Engineer: The target is an MbtH-like domain-containing protein from an unclassified Streptomyces: MPNENTMVELSARAEYDTDWHVYIDHPDQGPLGYCTGVGPDEPFDAQAADRALERGGWRTTGPWTKTPPPSDDAPYTATVTPA

The starting antibody Fv is: VH: EVQLQESGPSLVKPSQTLSLTCSVTGDSGRKKLWSWIRKFPGNKLEYMGYISPSGTKYYHPSLKSRISITRDTSKNQYYLQLNSVTTEDTATYYCARAGPGYWGQGTSVTVSS VL: DIVLTQSPATLSVTPGDSVSLSCRASQSVFLELHWYQQKSHESPRLLIKYADERVSGIPSRFSGSGSGTDFTLSINSVETEDFGMYFCQQNRLLPITFGGGTKLEIK

The predicted pose of the binder on its target:
Amino acid sequence: MPNENTMVELSARAEYDTDWHVYIDHPDQGPLGYCTGVGPDEPFDAQAADRALERGGWRTTGPWTKTPPPSDDAPYTATVTPA
Amino acid sequence: EVQLQESGPSLVKPSQTLSLTCSVTGDSGRKKLWSWIRKFPGNKLEYMGYISPSGTKYYHPSLKSRISITRDTSKNQYYLQLNSVTTEDTATYYCARAGPGYWGQGTSVTVSS
Amino acid sequence: DIVLTQSPATLSVTPGDSVSLSCRASQSVFLELHWYQQKSHESPRLLIKYADERVSGIPSRFSGSGSGTDFTLSINSVETEDFGMYFCQQNRLLPITFGGGTKLEIK
């Protein structure tokens, strides 16, 4: 049973709900927080998402990517760290 | 326009399960983040948990052993179940949509013998 | 949990007075601090999001300021419809938490 969770990479997950919401997830602990204020634009605006994350003290460490099907919730994800 | 209405019992006996429904009408029942929040006597608010558009759930740690938040998207309904209630669970219960939030009118629940 | 401490617990004022309500967080919430109003027999209403952004339709006499741990809601020239409870809320970390509230009442 590996105990290497001290440097577990956090994930940001963007889901659309009238506008884009970004959730911060820990792979073991589940949700840590979330941000709004990205805006209603379609397609997803990654720069606006980065600004919303910075407002909450989060920083993406890689690009936003779209999760491929089969989910009808095909959200965007990025890796993040506390800023 | 979106409308939110909580429903369920106004009186529950200790050790029973509290079950509440949030019915959403108006705009489409698209998957949304829905929260349950309660307000205790004395105006203290407690965030109980949510279900996200993708179905990911969050529960307040103090409630985790006895709370369940579920949904039926075909009925556009969201549910709160709280097991093993005590008098300390007496509160007004709200469903709410996150973001600049729409809150339901609230439903008052008393836990009493 | 992030504790939000609001002060004062009660403000008694005359319409036309200007007031400031304080919210202090036990650790930094950056700008993830929001203000709600709850009048008697009504559901809470969001006034200010992200410390200082007034929600559409909220009168300009309401303003917010602060970041990190210390936040202020200001009401310039209180009107009779403003009396009620005011809560701050953070969502930087789950669980989302609320302050204990400030009651704004007529003197």
């Amino acid at each position: 049973m590996p105990n290497e969770n001290t440097m577990v990479e956090l994930s940001a997950r963007a889901e659309y709900d009238t506008d884009w919401h970004v959730y911060i997830d820990h792979p073991d602990q589940g949700p840590l927080g979330y941000c709004t204020g990205v805006g209603p634009d379609e397609p997803f605006d990654a720069q606006a998402a980065d600004r919303a994350l910075e407002r909450g003290g989060w920083r993406t460490t890689g690009p936003w990517t779209k999760t491929p099907p089969p989910s009808d919730d095909a959200p965007y994800t990025a890796t993040v760290t506390p800023a | 326009e979106v409308q939110l209405q909580e429903s369920g019992p106004s009186l529950v006996k200790p050790s029973q399960t509290l079950s509440l429904t949030c019915s959403v009408t108006g705009d489409s029942g698209r998957k949304k983040l829905w929260s349950w929040i309660r307000k205790f006597p004395g105006n203290k608010l407690e965030y109980m948990g949510y279900i996200s558009p993708s179905g990911t759930k969050y529960y307040h740690p103090s409630l985790k052993s006895r709370i369940s938040i579920t949904r039926d998207t075909s009925k556009n309904q969201y549910y709160l179940q709280l097991n093993s209630v005590t008098t300390e669970d007496t509160a007004t219960y709200y469903c709410a949509r996150a973001g600049p939030g729409y809150w339901g009118q609230g439903t008052s629940v008393t836990v009493s013998s | 949990d992030i504790v939000l401490t609001q002060s004062p617990a009660t403000l008694s004022v005359t319409p036309g007075d200007s007031v400031s309500l304080s919210c202090r967080a036990s650790q930094s919430v950056f700008l993830e601090l929001h203000w709600y109003q709850q009048k008697s027999h009504e559901s809470p209403r969001l006034l200010i999001k992200y410390a200082d952004e007034r929600v559409s339709g909220i009168p300009s006499r309401f303003s917010g300021s602060g970041s990190g741990t210390d936040f202020t809601l200001s009401i310039n020239s209180v009107e009779t419809e403003d009396f009620g409870m005011y809560f701050c809320q953070q969502n930087r970390l789950l669980p989302i938490t609320f302050g204990g509230g400030t009651k704004l009442e007529i003197k």

Analyst: Every structure and binding outcome here is a computed prediction, with nothing measured in a laboratory.

Engineer: Numbering sequentially along the heavy (H:) and light (L:) chains, is a mutant with H:Tyr50→Ser and L:Ile96→Met a worse binder than the starting design?

Analyst: Yes, it is predicted to bind worse. In the starting design, H:Tyr50 rests against the target's Tyr23, and L:Ile96 against the target's Tyr34. The mutant cannot be placed reliably, so its contacts are unknown. Losing an aromatic ring may cost packing, but either substitution could be responsible. The starting design remains the incumbent.

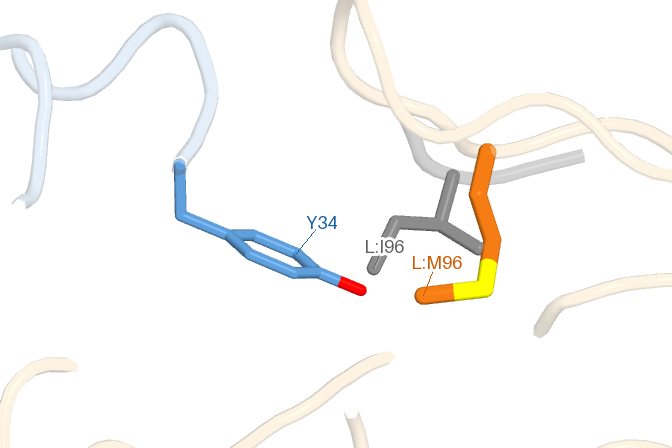
L:Ile96→Met is shown by the target's Tyr34, with the old side chain gray, the new one orange and the target blue. Each close-up shows one of several predicted models, with close polar atoms joined by dashes; the text goes by what most predictions agree on, which may be fewer bonds.

Engineer: Does pairing H:Tyr50→Ser with H:Thr56→Leu make a weaker binder?

Analyst: Yes, a far weaker one by prediction. Both positions lie in CDR-H2, where H:Thr56 only grazes the target's Arg13. Again there is no dependable pose. The serine common to both mutants casts suspicion on removing H:Tyr50, though it never appears alone. Neither substitution is kept.

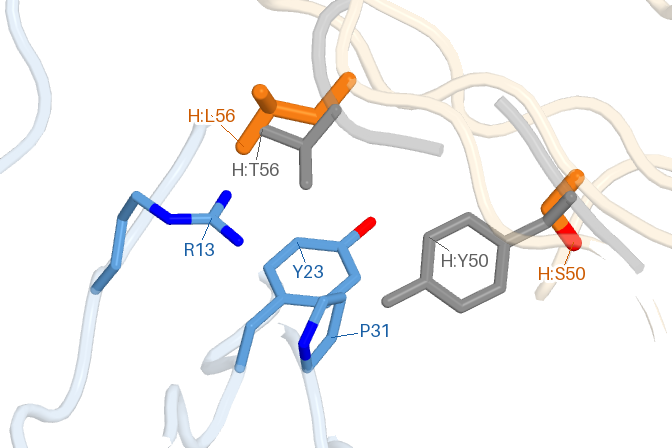
H:Thr56→Leu and H:Tyr50→Ser are shown with the target's Arg13, Tyr23 and Pro31.

Engineer: What does H:Gly101→Glu do to binding?

Analyst: It enhances predicted binding, and this mutant becomes the incumbent. Neither residue at this CDR-H3 position touches the target consistently. Elsewhere, H:Tyr50 gains packing on the target's Tyr34 while H:Ala98 loses it. Replacing a flexible glycine might settle the loop, but the contacts give no clear explanation.

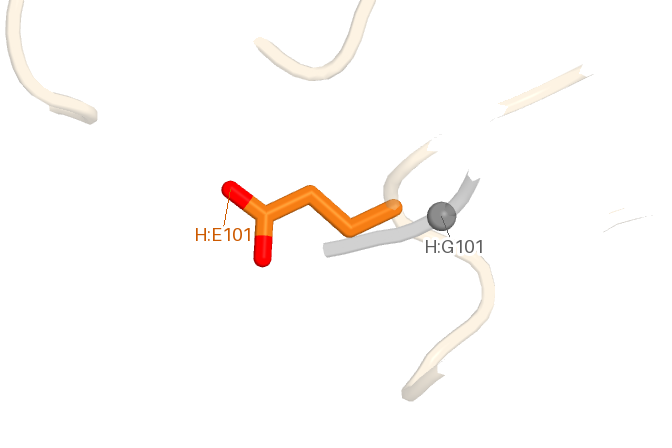
H:Gly101→Glu is shown, with no target residue near enough to draw.

Engineer: After H:Leu33→Phe, does the binder attach better than before?

Analyst: No, it is expected to attach far less well. H:Leu33, in CDR-H1, nestles against the target's His21, Tyr23 and Tyr34 and makes a backbone hydrogen bond to its Asp17. Phenylalanine keeps that bond and packs on Asp17 and Tyr23, but loses His21 and Tyr34. Despite some gains elsewhere, H:Tyr50, H:Ser52 and L:Leu93 also lose packing. The larger ring seems to fit poorly in these surroundings, and the leucine stays.

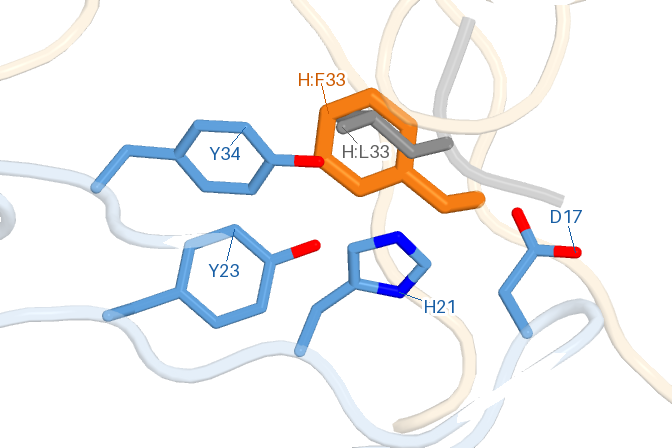
H:Leu33→Phe is shown among the target's Asp17, His21, Tyr23 and Tyr34.

Engineer: Is binding preserved, improved or reduced following H:Lys32→Leu?

Analyst: Improved, according to the prediction, so H:Leu32 joins H:Glu101 in the incumbent. Both side chains lie against the target's Asp17, and the lysine makes no salt bridge there despite its charge. A shorter nonpolar side chain may supply that packing with less flexibility to lose. L:Asn91 also picks up packing on the target's Tyr34.

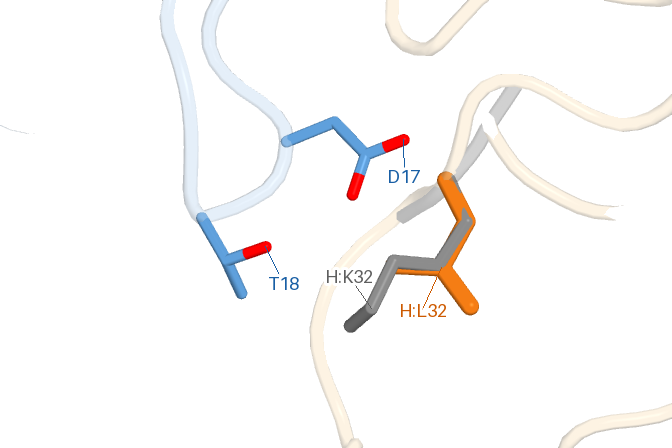
H:Lys32→Leu is shown beside the target's Asp17 and Thr18.

Engineer: With H:Leu32 in place, is H:Leu33→Phe likely to strengthen binding?

Analyst: No, the prediction is weaker binding. The ring now reaches the target's Tyr34 as well as Asp17 and Tyr23, and the backbone bond holds, but the leucine's contact with the target's His21 is still lost. L:Tyr50 gains packing on the target's Gly37, evidently too little to compensate. The incumbent stands.

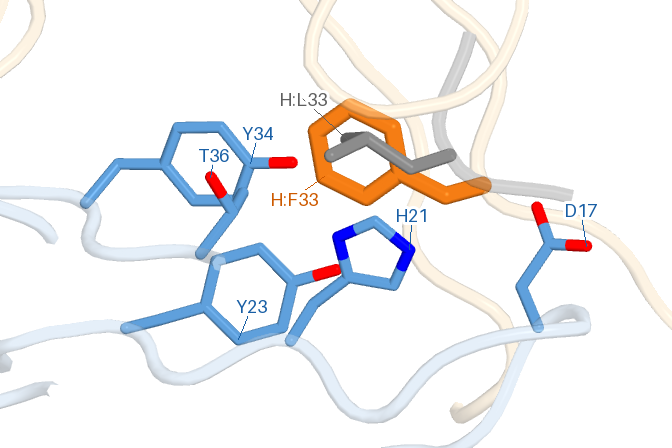
H:Leu33→Phe is shown with the target's Asp17, His21, Tyr23, Tyr34 and Thr36.

Engineer: Is the binder worse than the incumbent after L:Leu93→His?

Analyst: Yes, it is predicted to bind far worse. L:Leu93, in CDR-L3, leans on the target's Trp58. Histidine gives that up and merely brushes the target's Leu32, while H:Leu33 loses the target's His21. The tryptophan appears to prefer a nonpolar partner to this polar ring, so the leucine is retained.

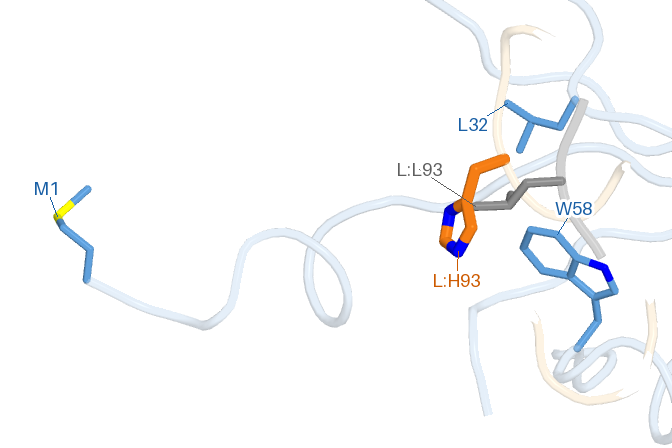
L:Leu93→His is shown near the target's Met1, Leu32 and Trp58.

Engineer: Does H:Gly99→Tyr make it a weaker binder?

Analyst: Yes, much weaker in the model, and it is dropped. H:Gly99, in CDR-H3, hydrogen-bonds through its backbone to the target's Tyr34. Tyrosine keeps that bond and adds packing on the target's Tyr34 and Thr36. However, H:Leu33 loses the target's His21, and L:Asn91 loses its packing on Tyr34. The added bulk probably displaces neighbours that already fit.

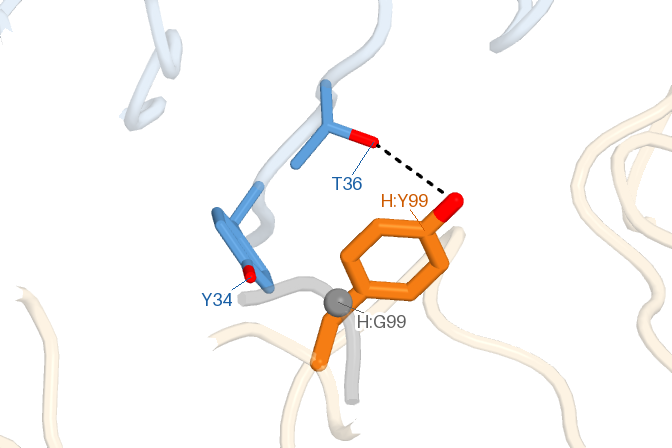
H:Gly99→Tyr is shown against the target's Tyr34 and Thr36.

Engineer: Explain what H:Leu33→Phe together with H:Lys57→Thr does to binding.

Analyst: The pair severely impairs predicted binding and is discarded. In the incumbent, H:Leu33 sits among the target's aromatic residues, while H:Lys57 in CDR-H2 hardly reaches the target's Pro31. No trustworthy pose emerges for the mutant. Phenylalanine alone costs less on the same incumbent, which suggests the threonine adds to the damage, though the contacts cannot say how.

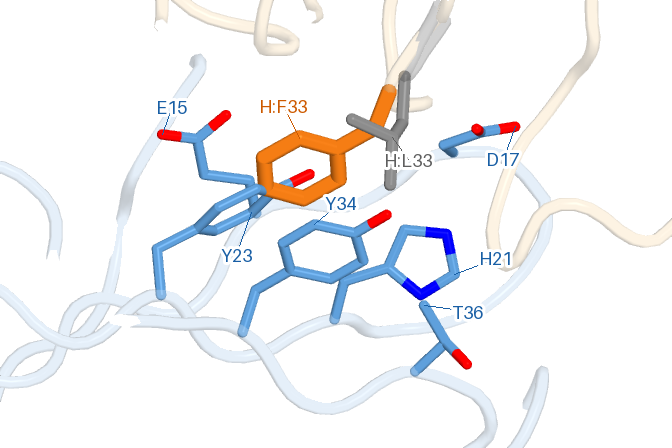
H:Leu33→Phe, laid onto the earlier design's pose, is shown with the target's Glu15, Asp17, His21, Tyr23, Tyr34 and Thr36.

Engineer: Does the binder attach better after L:Leu31→Ile?

Analyst: No, its computed attachment is far poorer. L:Leu31, in CDR-L1, packs against the target's helical Arg55, and their backbones share a hydrogen bond. The mutant's placement is uncertain. Isoleucine branches closer to the backbone, which could disturb that pairing even though its size is unchanged. The leucine stays.

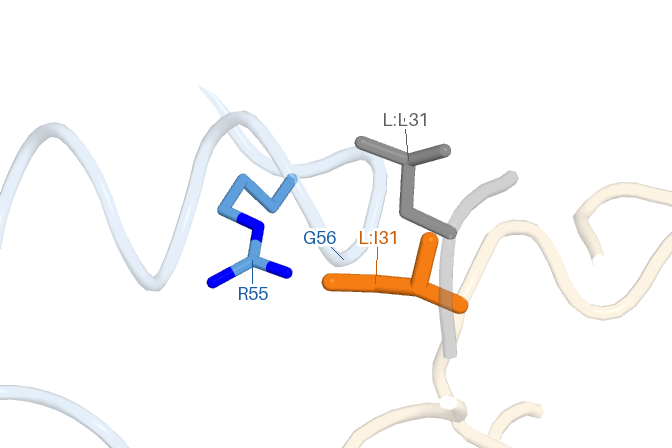
L:Leu31→Ile is shown beside the target's Arg55 and Gly56.

Engineer: Following H:Leu32→Tyr and H:Ser54→Asn, is binding preserved, improved or reduced?

Analyst: Reduced, the prediction says, so neither carries forward. Tyrosine keeps the packing on the target's Asp17 and extends to its Thr18. In CDR-H2, asparagine retains the serine's hydrogen bonds to the target's Glu15, but packs on Glu15 in place of the target's Asp73. L:Tyr50 also gains the target's Gly37. These changes do not clearly explain the decline or single out either substitution.

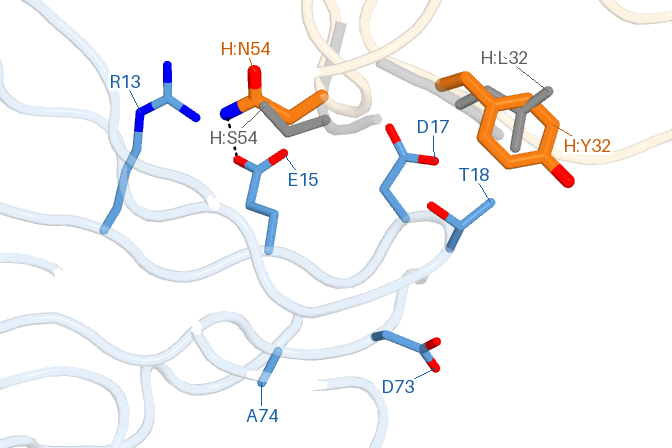
H:Ser54→Asn and H:Leu32→Tyr are shown with the target's Arg13, Glu15, Asp17, Thr18, Asp73 and Ala74.

Engineer: Is L:Leu93→Glu likely to strengthen binding?

Analyst: No, it is expected to weaken binding greatly, and the incumbent is unchanged. A charged side chain replaces the leucine lying on the target's Trp58, and the complex has no convincing pose. Taken with the histidine result, this suggests the position needs a hydrophobic residue.

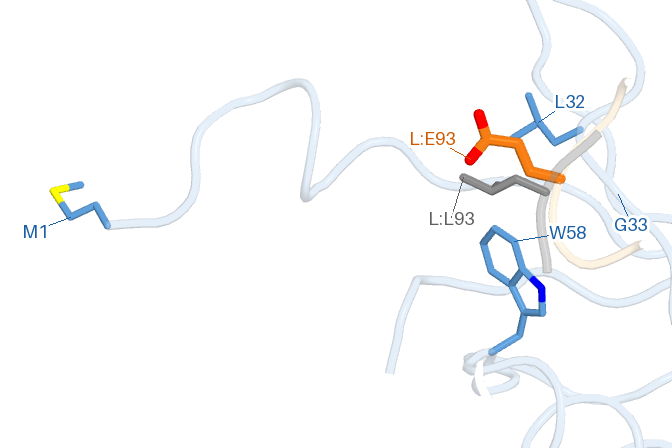
L:Leu93→Glu is shown near the target's Met1, Leu32, Gly33 and Trp58.

Engineer: Is a mutant with H:Leu33→Phe and L:Ile96→Val a worse binder than the incumbent?

Analyst: No, it is predicted to bind better, and it becomes the incumbent. Phenylalanine now keeps the backbone bond to the target's Asp17 and the packing on its His21, Tyr23 and Tyr34, and also reaches its Thr36. Valine, in CDR-L3, touches the target's Tyr34 as isoleucine does, and L:Leu94 gains that contact too.

Since phenylalanine alone fares worse on the same background, the valine makes the difference, plausibly by freeing room for the ring where the two chains meet around Tyr34. Whether valine helps without phenylalanine is unknown.

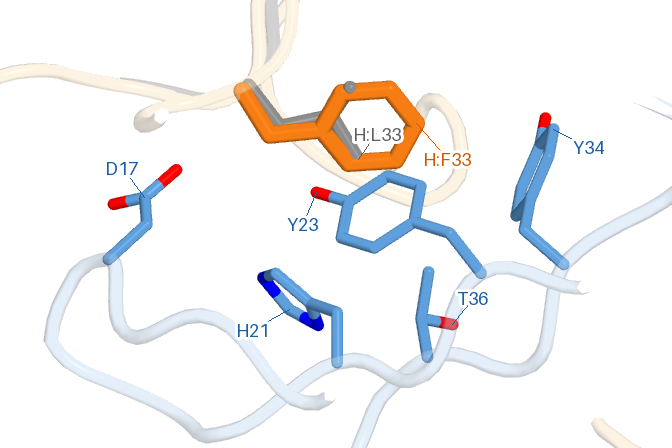
H:Leu33→Phe is shown amid the target's Asp17, His21, Tyr23, Tyr34 and Thr36.

Engineer: Does H:Pro53→Asn make it a weaker binder?

Analyst: Yes, far weaker by prediction, so the proline remains. H:Pro53 packs on the target's Glu15. Asparagine does too, and adds hydrogen bonds from its own backbone to Glu15 and to the backbone of the target's Tyr16. Yet H:Phe33 loses the target's Thr36, and L:Arg92 loses its bond to the backbone of the target's Gly57. Proline's rigidity may hold CDR-H2 in a shape worth more than the new bonds.

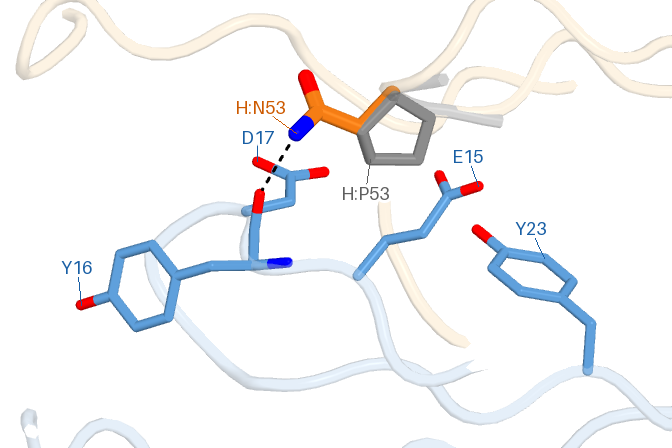
H:Pro53→Asn is shown with the target's Glu15, Tyr16, Asp17 and Tyr23.

Engineer: What does L:Phe30→Tyr do to binding?

Analyst: It leaves predicted binding about the same, and the incumbent keeps phenylalanine. Either ring at this CDR-L1 position lies over the target's Gly56 and Gly57, whose lack of side chains lets a flat surface come close. The added hydroxyl finds no partner on the target.

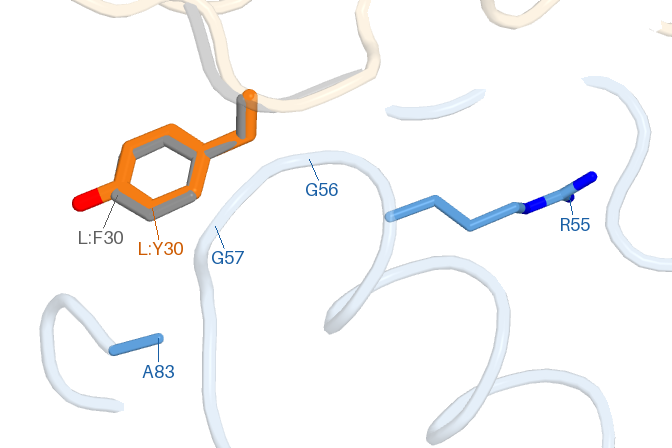
L:Phe30→Tyr is shown by the target's Arg55, Gly56, Gly57 and Ala83.

Engineer: After H:Phe33→Glu and H:Ser52→Ala, does the binder attach better?

Analyst: No, it is modelled as attaching less well, and both are left out. Glutamate keeps the backbone bond to the target's Asp17, and both packs on and hydrogen-bonds to its His21, Tyr23 and Tyr34, but no longer reaches Thr36. Alanine still touches Tyr23 but lacks the serine's hydrogen bond to the target's Glu15. L:Arg92 loses its bond to the target's Gly57, and L:Val96 its packing on Tyr34. Burying a charge and removing a hydroxyl could each be costly, and their effects cannot be separated here.

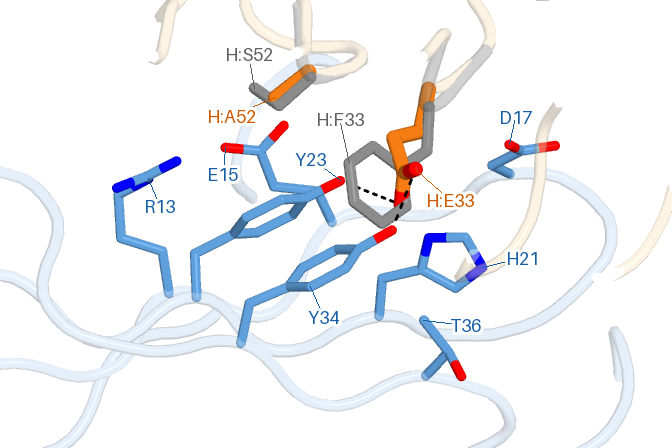
H:Phe33→Glu and H:Ser52→Ala are shown with the target's Arg13, Glu15, Asp17, His21, Tyr23, Tyr34 and Thr36.

Engineer: Which design is best overall?

Analyst: The one carrying H:Lys32→Leu, H:Leu33→Phe, H:Gly101→Glu and L:Ile96→Val. It is predicted to bind far better than the starting design, with a confidently modelled interface. Its sequence is: VH: EVQLQESGPSLVKPSQTLSLTCSVTGDSGRKLFWSWIRKFPGNKLEYMGYISPSGTKYYHPSLKSRISITRDTSKNQYYLQLNSVTTEDTATYYCARAGPEYWGQGTSVTVSS VL: DIVLTQSPATLSVTPGDSVSLSCRASQSVFLELHWYQQKSHESPRLLIKYADERVSGIPSRFSGSGSGTDFTLSINSVETEDFGMYFCQQNRLLPVTFGGGTKLEIK

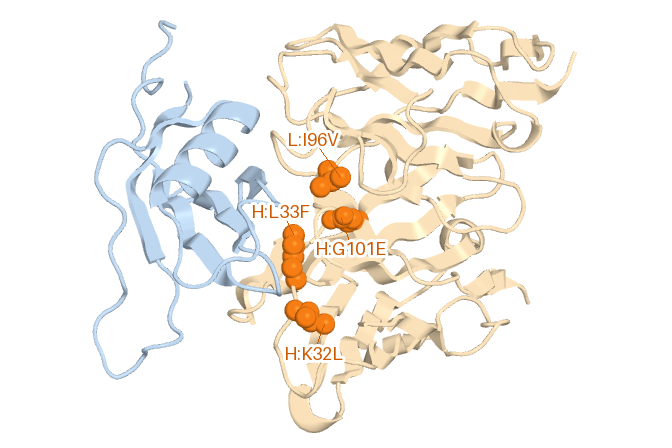
The whole final complex is shown with the target pale blue, the binder pale orange and the side chains that differ from the start as orange spheres.

Engineer: What does this target want from a binder?

Analyst: The predictions favor close, mostly nonpolar packing on the target's His21, Tyr23 and Tyr34, supplied by H:Phe33, H:Tyr50, L:Leu94 and L:Val96. Size matters jointly: phenylalanine at H:33 pays off only alongside the smaller valine at L:96. They also favor leucine at H:32 against the target's Asp17, at L:31 against its Arg55 and at L:93 against its Trp58. Either phenylalanine or tyrosine serves at L:30, and glutamate is preferred to glycine at H:101, away from direct contact.

Polar contacts surround this packing in the final model. H:Ser52 and H:Ser54 hydrogen-bond to the target's Glu15, H:Arg97 forms a salt bridge with its Asp17, and L:Glu53 forms one with its Arg55, although none is tested on its own.

The predictions argue against polar or charged residues at L:93, bulk at H:Gly99, isoleucine at L:31 and giving up H:Pro53, and less certainly against shrinking H:Tyr50. They do not favor a new contact that comes at the expense of the fit elsewhere.